Replacements in an antibody Fv against a RelE/ParE family toxin

The target was a RelE/ParE family toxin from a type II toxin-antitoxin system of Streptomycetaceae. Its modelled site centred on a glycine-rich loop and neighbouring strands, with exposed prolines, hydrophobic side chains and several arginines.

Target sequence: MTLTLIWAPRATRQFGTLRQADHPGAKGCAAAVRCLVDEPAPPDAVPIGGSGYYRLHVGEWRAMYRLIEAEGALHVLTVGRVRG

Starting Fv: VH: QVQLVQSGAEVKKPGSSVKVSCKASGGTFDDYIDGWVRQAPGQGLEWVGSVLPVRDATNYARKFQGRVTITADKSSNIAYMELTSLRFEDTAVYYCAREPYKKPTPRSFSGPSNMQVWGQGTTVTVSS VL: QSALTQPPSASGSPGQSVTISCTGTYNDDEDDIPVSWYQQHAGKVPKLMIFEVSKRASGVPDRFSGSKSGNTASLTVSGLQAEDEADYYCSSLDPDLEGIVFGGGTKLTVL

Folding the sequences together gives this model.
């Protein structure tokens, strides 16, 4: 079984909005998120307590995701950008 | 079986720092996440942050970002939470909690653990 | 702003069922945001009761059940017993990507 990547509607809207302000960063973030299906806990991902949720860091971008065993899926729940 | 024993109560002045320790005894998980939660007198629970010691990966609540440092020494099975620039509202009981962690792979991952162990709590009183 | 709202108190008589609500979770058709429930007796440490909305933690009796509909999660305690008198907290993800948030707590009284 391979992991299915699913973007929640909230994350999709957030990504679209933030991409308008940072197209190159959005491409990098999307690429890093796609790589999660092959490596769901990369060094750039931090677990959020023991909740089963992770925060992926890609430059100024952050993506929160979870793995759902019953679905064989990785869900991207929210994305955001840190401010300097 | 696994027990978490925290350091003793502390009385601190405003502007100072406190470092609370949390030691596992009676056995340990192979890999684990250490979490920290506090509770002010008569108030509810408030998440402070966590660490995954095997990767030294931390996550802090926004409210504490810049004032908290959570560390762990996996070899001694001790986790620490240090809070700086103490204020009167930091008066609380600080709990450590631990749960097993298994690194997910595309073919092998599980949901959150159905086990969780809590320390007895450490009372920190900020008083002049 | 990411506060989870719980009623400050709830009560029931022995043998009855009581439901405690937790409002402020995400309401997203394709997104199942986890909710956990913790029990805390007076003077004691918190104990995980429910995780992932409806799964019971190890050793928790099946009279404790969890559910979620829309942005509201619920903890139901059936067959209410005296030892169920405690404070109950929900927790979930902070929508600002900064971690975990707890509800304000509900004091359950067994009459």
């Amino acid at each position: 079984m391979t992991l299915t990547l699913i973007w929640a509607p909230r994350a999709t809207r957030q990504f679209g909005t933030l991409r308008q302000a940072d197209h190159p960063g959005a491409k990098g973030c999307a690429a890093a998120v796609r790589c999660l299906v092959d490596e769901p806990a990369p060094p750039d991902a931090v677990p959020i307590g023991g909740s089963g949720y992770y925060r992926l860091h890609v430059g100024e971008w952050r993506a929160m995701y979870r793995l759902i065993e019953a679905e064989g899926a990785l869900h991207v729940l929210t994305v955001g950008r840190v401010r300097g | 079986q696994v027990q978490l024993v925290q350091s003793g109560a502390e009385v601190k002045k405003p502007g100072s720092s406190v470092k609370v320790s949390c030691k596992a005894s009676g056995g340990t998980f192979d890999d684990y996440i250490d979490g920290w939660v506090r509770q002010a007198p008569g108030q509810g629970l408030e998440w402070v942050g966590s660490v995954l010691p095997v990767r030294d990966a931390t996550n802090y609540a926004r409210k504490f970002q810049g004032r908290v440092t959570i560390t762990a020494d996996k070899s001694s099975n001790i986790a620490y939470m240090e809070l700086t620039s103490l204020r009167f509202e930091d008066t609380a009981v600080y709990y450590c909690a631990r749960e097993p962690y298994k690194k997910p792979t595309p073919r092998s991952f599980s949901g959150p653990s159905n086990m969780q162990v809590w320390g007895q709590g450490t009372t920190v009183t900020v008083s002049s | 702003q990411s506060a989870l709202t719980q009623p400050p108190s709830a009560s029931g008589s022995p043998g009855q069922s009581v439901t405690i609500s937790c409002t402020g979770t995400y309401n997203d058709d394709e997104d199942d945001i986890p909710v956990s429930w913790y029990q805390q007796h007076a003077g004691k440490v918190p104990k995980l009761m429910i995780f992932e909305v409806s799964k019971r933690a190890s050793g928790v009796p099946d009279r404790f059940s969890g559910s979620k509909s829309g942005n509201t999660a619920s903890l139901t305690v059936s067959g209410l017993q005296a030892e169920d008198e405690a404070d109950y907290y929900c927790s979930s993800l902070d929508p600002d990507l900064e971690g975990i948030v707890f509800g304000g707590g509900t004091k359950l009284t067994v009459l």

All structures and binding effects here were computed, and would need experiments to confirm them. Binder residues carry H: for the heavy chain or L: for the light chain, target residues carry no prefix, and numbering is sequential along each chain. Each mutant was made from and compared with the incumbent, the best design so far. Replacements were carried forward only where stated.

The first mutant combined L:E52→Y and L:D96→N. The glutamate, in CDR-L2, had formed a salt bridge with R66, while the CDR-L3 aspartate had no lasting contact. In the presence of both, predicted binding appeared unaffected, and the starting design remained the incumbent. The tyrosine lay against R66 and hydrogen-bonded to it, which may have compensated for the lost charge pair.

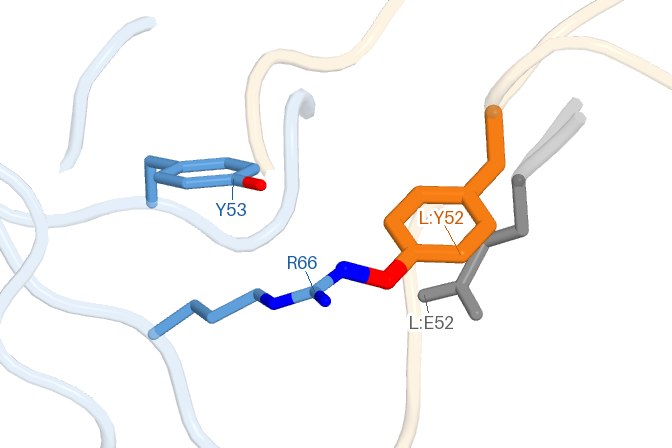
L:E52→Y is shown near Y53 and R66, with the old side chain gray, the new one orange and target residues blue. These views use one predicted model apiece and draw its polar contacts as dashes; the text goes by what most predictions agree on, which may be fewer bonds.

Next came H:N59→A in CDR-H2 and H:Y101→V in CDR-H3. The asparagine had touched I48 and hydrogen-bonded to R55, and the tyrosine had rested on Y54. The computed outcome for engagement was a large loss. No reliable pose emerged, so new contacts could not be read. Removing a hydrogen-bonding amide and an aromatic ring together plausibly left too little support.

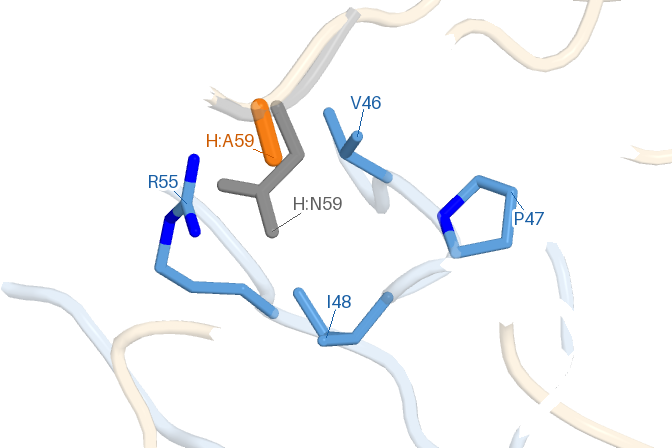
H:N59→A is overlaid on the incumbent's pose beside V46, P47, I48 and R55.

H:Y101→F was paired with H:P104→D, both in CDR-H3. The tyrosine had met Y54, and the proline had nestled among P40, A41, Y54 and L67. Basically, the pair pushed predicted binding sharply downward. The binder could not be placed with confidence. A carboxylate would be costly to bury in the proline's largely nonpolar patch, although the missing tyrosine hydroxyl may also have mattered.

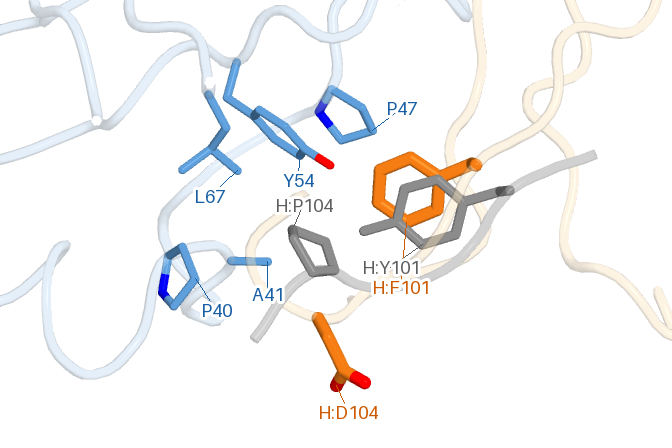
H:P104→D and H:Y101→F are overlaid on the incumbent's pose near P40, A41, P47, Y54 and L67.

H:T58→V in CDR-H2 and H:T105→V in CDR-H3 each exchanged a hydroxyl for a methyl. The first threonine had only grazed V46 and R55, and the second P40. Once both valines were in place, the binder was predicted to bind far more loosely. Its pose was uncertain, and such faint contacts did not explain the drop. The hydroxyls may have helped to shape the loops.

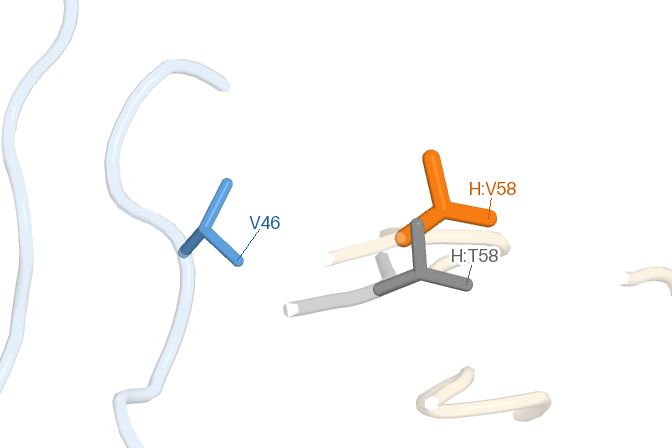
H:T58→V is shown beside V46.

Another CDR-H3 mutant joined H:Y101→R to H:P106→A. The tyrosine had leaned on Y54, and the proline on D38 and P40. With these replacements, the design was predicted to rank far below the incumbent. No dependable complex was obtained. A flexible cation in place of the ring, or a backbone freed from proline's constraint, could have unsettled the loop.

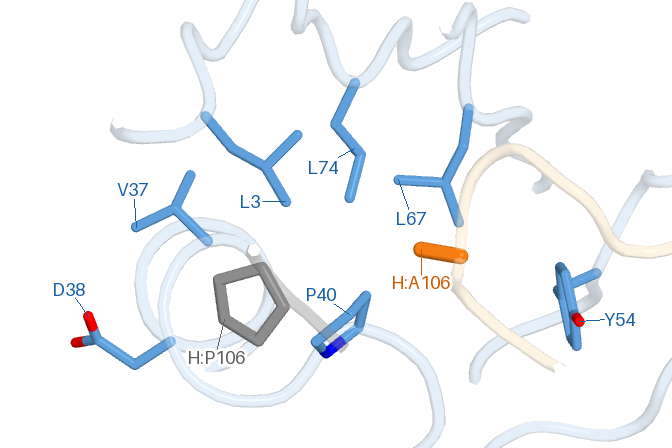
H:P106→A is overlaid on the incumbent's pose near V37, D38, P40 and L67.

H:D31→N in CDR-H1 came with L:I100→V in CDR-L3. The aspartate had no persistent contact, and the isoleucine had lain against I48. When the binder took on both, its predicted engagement was enhanced, and this mutant became the incumbent. H:N31 made no lasting contact either, and L:V100 just brushed G49. Elsewhere, hydrogen bonds formed from H:Y101 to Y54 and from L:D32 to H75, while H:E99 lost its bond to the G50 backbone. The gain may have come from a small reseating of the Fv.

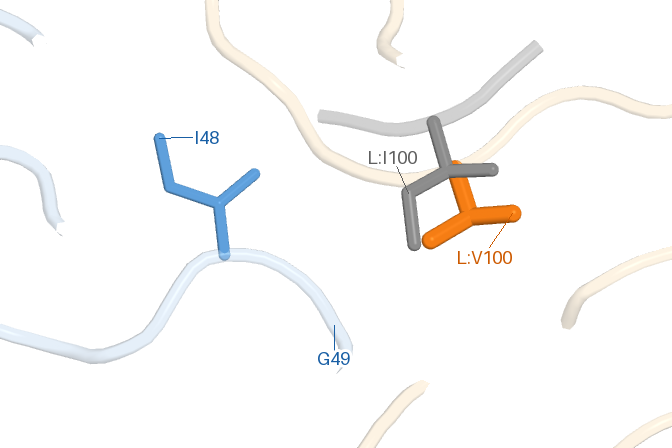
L:I100→V is shown beside I48 and G49.

The next pair was H:S50→Y in CDR-H2 and H:E99→I in CDR-H3. The serine had skimmed G49, while the glutamate had touched G50 and hydrogen-bonded to the backbone and side chain of S51. In their presence, modelled binding appeared greatly diminished. H:Y50 bonded to the P47 backbone, but H:I99 held nothing steadily. The bonds from H:Y101 to Y54 and L:L97 to R55 also disappeared. The glycine-rich loop exposed backbone groups that isoleucine could not hydrogen-bond with, and the tyrosine may have crowded it.

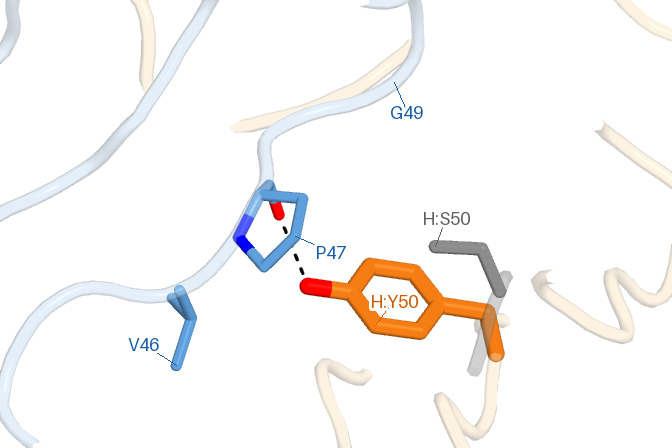
H:S50→Y is shown with V46, P47 and G49.

H:I33→R and L:P34→G altered the first CDR of each chain. The isoleucine had covered P47, G50 and S51, and the proline had sat against Y53. The predicted outcome was a heavy loss of engagement. No trustworthy pose was found. Arginine may have fitted poorly where a compact nonpolar group had been, while glycine removed the ring facing Y53 and probably loosened its loop.

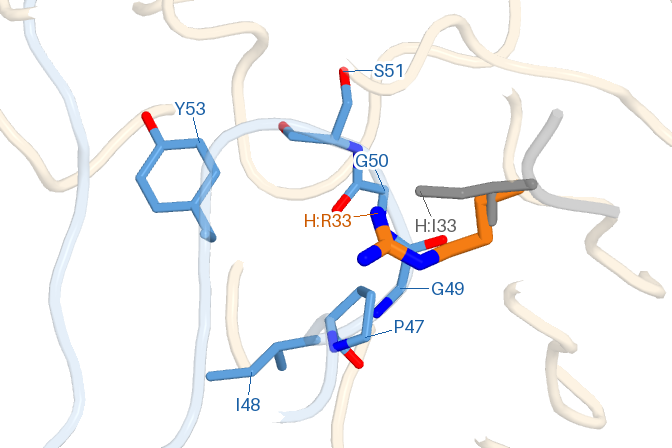
H:I33→R is overlaid on the incumbent's pose near P47, G50, S51 and Y53.

H:M115→E in CDR-H3 accompanied L:G99→A in CDR-L3. The methionine had no stable contact, and the glycine had scarcely reached I48. Basically, these pushed computed binding upward, and both passed into the incumbent. Neither new side chain added a contact. However, L:P95 now met M64 and T78, and L:D96 formed a salt bridge with R10, while L:L97 released R55 and M64 and L:D32 lost its bond to H75. Alanine may have favored a different CDR-L3 shape, though its share could not be separated from the glutamate's.

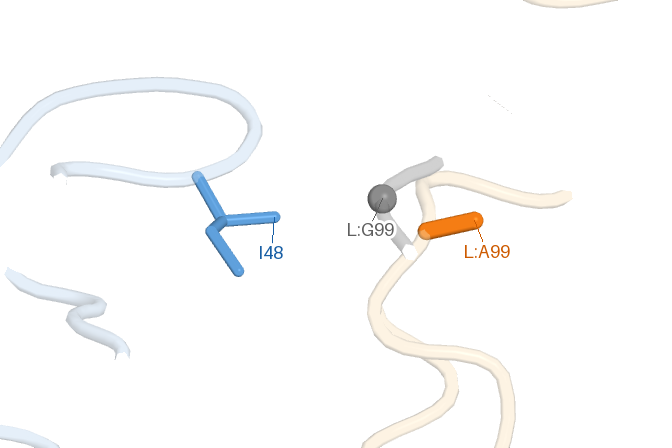
L:G99→A is shown beside I48.

H:P104→I and H:S108→N followed in CDR-H3. The proline had occupied the patch of P40, A41, Y54 and L67, and the serine had no regular partner. Once these were introduced, the binder was expected to bind much more loosely. Isoleucine reached the same patch and the asparagine remained free, but hydrogen bonds from H:E99 to the S51 backbone and H:Y101 to Y54 were lost. H:R62 also approached the like-charged target R62. Nonpolar contact alone seemed insufficient, perhaps because proline also set the loop's shape.

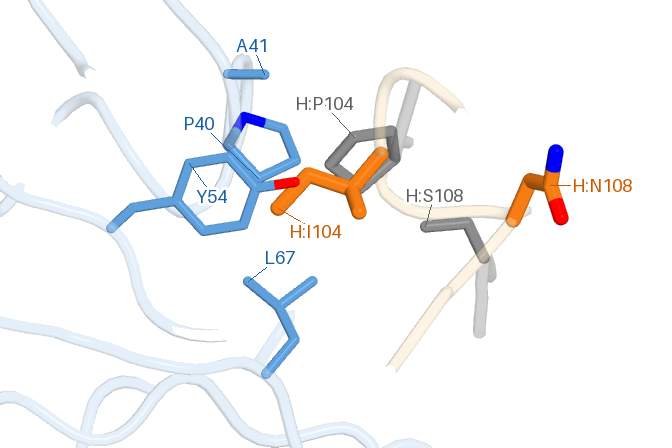
H:P104→I and H:S108→N are shown with P40, A41, Y54 and L67.

H:I33→P was combined with H:S110→K in CDR-H3. The isoleucine had contacted P47 and G50, while the serine had lightly touched S51, G52 and E69. With this pair, the design ranked below the incumbent in predicted binding. Neither new residue kept a steady contact. Salt bridges appeared from L:E30 to R13 and L:D32 to R66, but apparently did not offset the lost packing and the loss of the H:E99 bond to the S51 backbone.

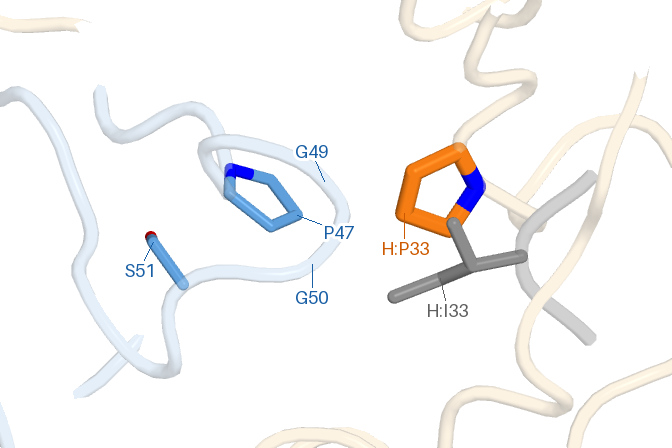
H:I33→P is shown near P47, G49, G50 and S51.

The next mutant carried H:T105→M and L:D96→Y. The threonine had grazed P40, and the aspartate had paired with R10. When the binder took these on, its modelled engagement was severely impaired. Methionine still only grazed P40. Tyrosine lay along R10 and hydrogen-bonded to it, and L:P95 left M64. Losing the charge pair was a plausible cost, but both mutants that replaced H:T105 had fared badly, so that position could also have been responsible.

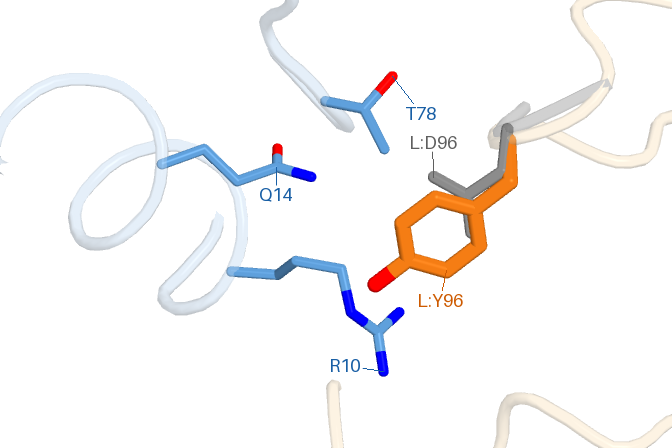
L:D96→Y is shown with R10, Q14 and T78.

H:F109→I in CDR-H3 was tried with L:Y26→S in CDR-L1. The phenylalanine had touched E69, and the tyrosine had rested on R10 and bonded to the L77 backbone. In the presence of both, computed binding appeared essentially unaffected, and the incumbent stayed. H:I109 contacted L3, L67, E69 and G72, whereas L:S26 hardly reached R10 and L:I33 left L77. Broader heavy-chain packing may have balanced the light-chain losses.

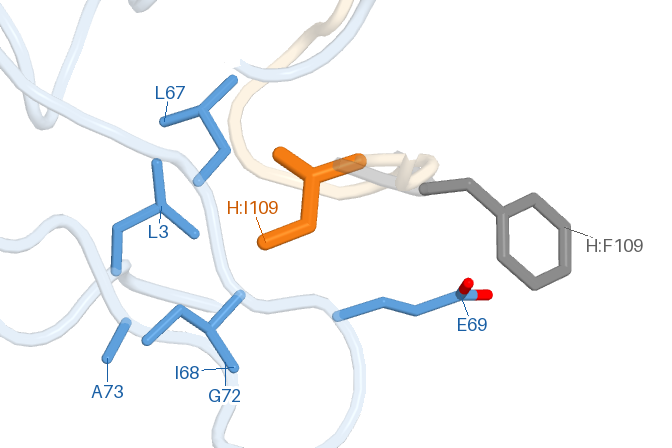
H:F109→I is shown among L3, L67, I68, E69 and G72.

H:S108→N returned, this time with H:S110→G. Only the second serine had touched the target, faintly, at S51, G52 and E69. The predicted outcome was no real change, and neither replacement was kept. Neither new residue engaged the target steadily. H:S50 gained a bond to the G49 backbone as H:E99 lost one to the S51 backbone, possibly an even trade. The tolerance of H:N108 here suggested that H:P104→I had caused the earlier loss.

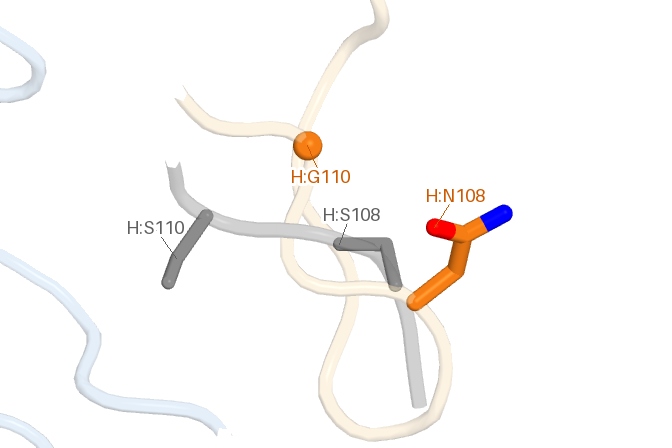
H:S110→G and H:S108→N are shown with the old binder overlaid on the new pose and no target residue near enough to draw.

H:P112→S in CDR-H3 went with L:V53→T in CDR-L2. The proline had brushed S51 and Y53, and the valine had no lasting contact. Basically, the pair moved predicted binding upward, making this mutant the incumbent. H:S112 only skimmed S51 and G52, and L:T53 gained no partner. Framework residue H:W47 now lay against I48, and both it and H:S50 hydrogen-bonded to the G49 backbone. The bonds from H:E99 to the S51 backbone and H:Y101 to Y54 were lost. The benefit seemed indirect, perhaps a better seat for the glycine-rich loop.

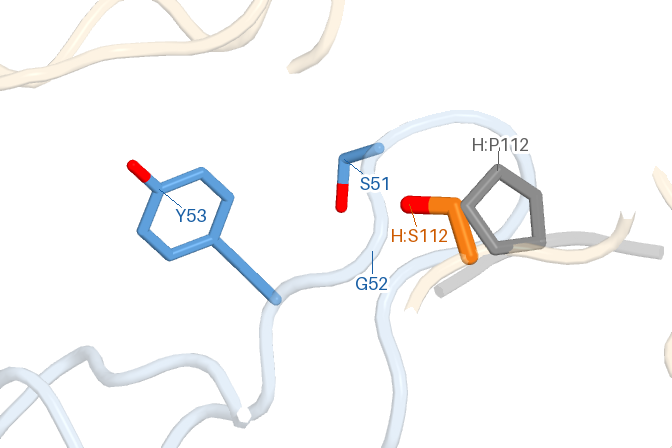
H:P112→S is shown beside S51, G52 and Y53.

L:I33→K in CDR-L1 was paired with L:L93→W in CDR-L3. The isoleucine had met L77, and the leucine S51, Y53 and M64. Once both were installed, the binder was predicted to bind more loosely. Lysine still touched L77, and tryptophan added I48 to the leucine's partners. However, H:E99 lost its bond to the G50 backbone, and L:D31 no longer lay against R10. The bulky indole may have displaced the loop, or the lysine may have been unwelcome near the target's arginines.

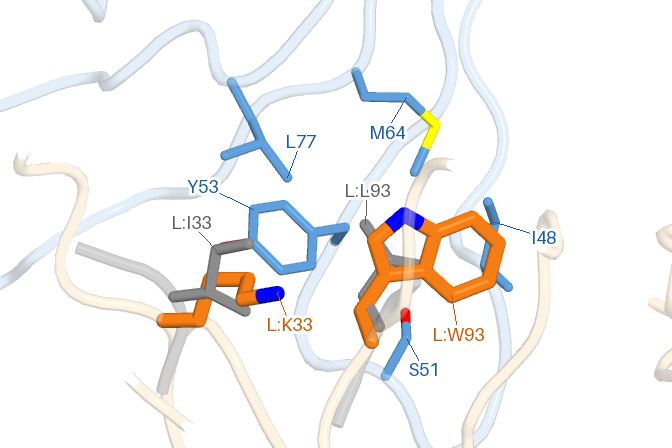
L:L93→W and L:I33→K are shown with I48, S51, Y53, M64 and L77.

H:S50→V was combined with H:Y101→R. The serine had hydrogen-bonded to the G49 backbone, and the tyrosine had rested on P47 and Y54. With these, the design was predicted to rank far below the incumbent. Valine touched G49 and arginine bonded to Y54, but H:W47, H:R55 and H:E99 lost their bonds to the backbones of G49, P43 and G50, respectively. New contacts, including a salt bridge from L:E98 to R55, apparently could not replace those bonds and the aromatic packing.

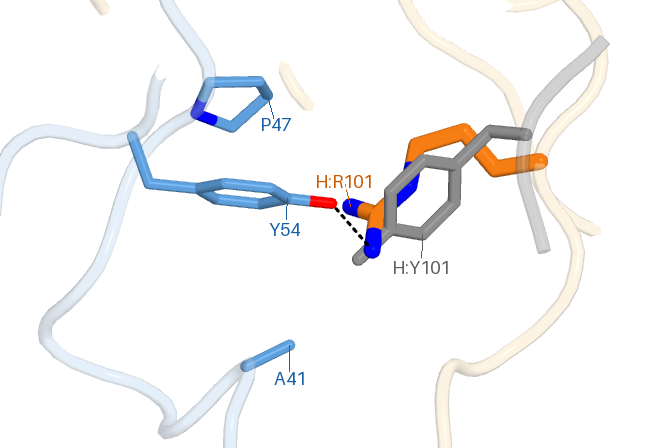
H:Y101→R is shown near A41, P47 and Y54.

The best design overall carried H:D31→N, H:P112→S, H:M115→E, L:V53→T, L:G99→A and L:I100→V. It was predicted to bind far better than the start, with a confidently modelled interface.

Final Fv: VH: QVQLVQSGAEVKKPGSSVKVSCKASGGTFDNYIDGWVRQAPGQGLEWVGSVLPVRDATNYARKFQGRVTITADKSSNIAYMELTSLRFEDTAVYYCAREPYKKPTPRSFSGSSNEQVWGQGTTVTVSS VL: QSALTQPPSASGSPGQSVTISCTGTYNDDEDDIPVSWYQQHAGKVPKLMIFETSKRASGVPDRFSGSKSGNTASLTVSGLQAEDEADYYCSSLDPDLEAVVFGGGTKLTVL

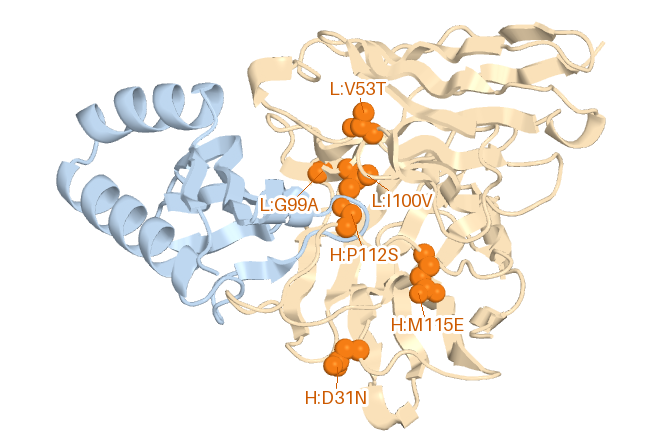
The whole final complex is shown with the target pale blue, the binder pale orange and side chains that differ from the start as orange spheres.

Because replacements came in pairs, the preferences of single positions remained inferences. At the glycine-rich loop, the predictions favored partners for the target's backbone: H:W47 and a small polar H:S50 at G49, and H:E99 at G50. Nearby, H:R55 bonded to the backbone of P42, P43 and A45, and H:N59 to the P47 backbone and R55. The nonpolar surface appeared to suit a branched H:I33 on P47, an aromatic H:Y101 on P47 and Y54, and rigid H:P104 and H:P106 around P40, while H:F109 seemed to tolerate another hydrophobic side chain.

On the light chain, the favored design placed modest nonpolar groups, L:I33, L:P34 and L:L93, against L77, Y53 and M64. Its acidic residues met the target's arginines: L:E30 at R13, L:D31 and L:D96 at R10, L:D32 at R66, and L:E98 at R62.

The predictions disfavored mutants that put charge into nonpolar contacts, added bulk beside the glycine-rich loop, or replaced H:Y101 or the stretch from H:P104 to H:P106. They favored keeping those anchors and making mostly modest replacements at positions with little direct contact, where the gains seemed to come from neighbouring residues settling against the target.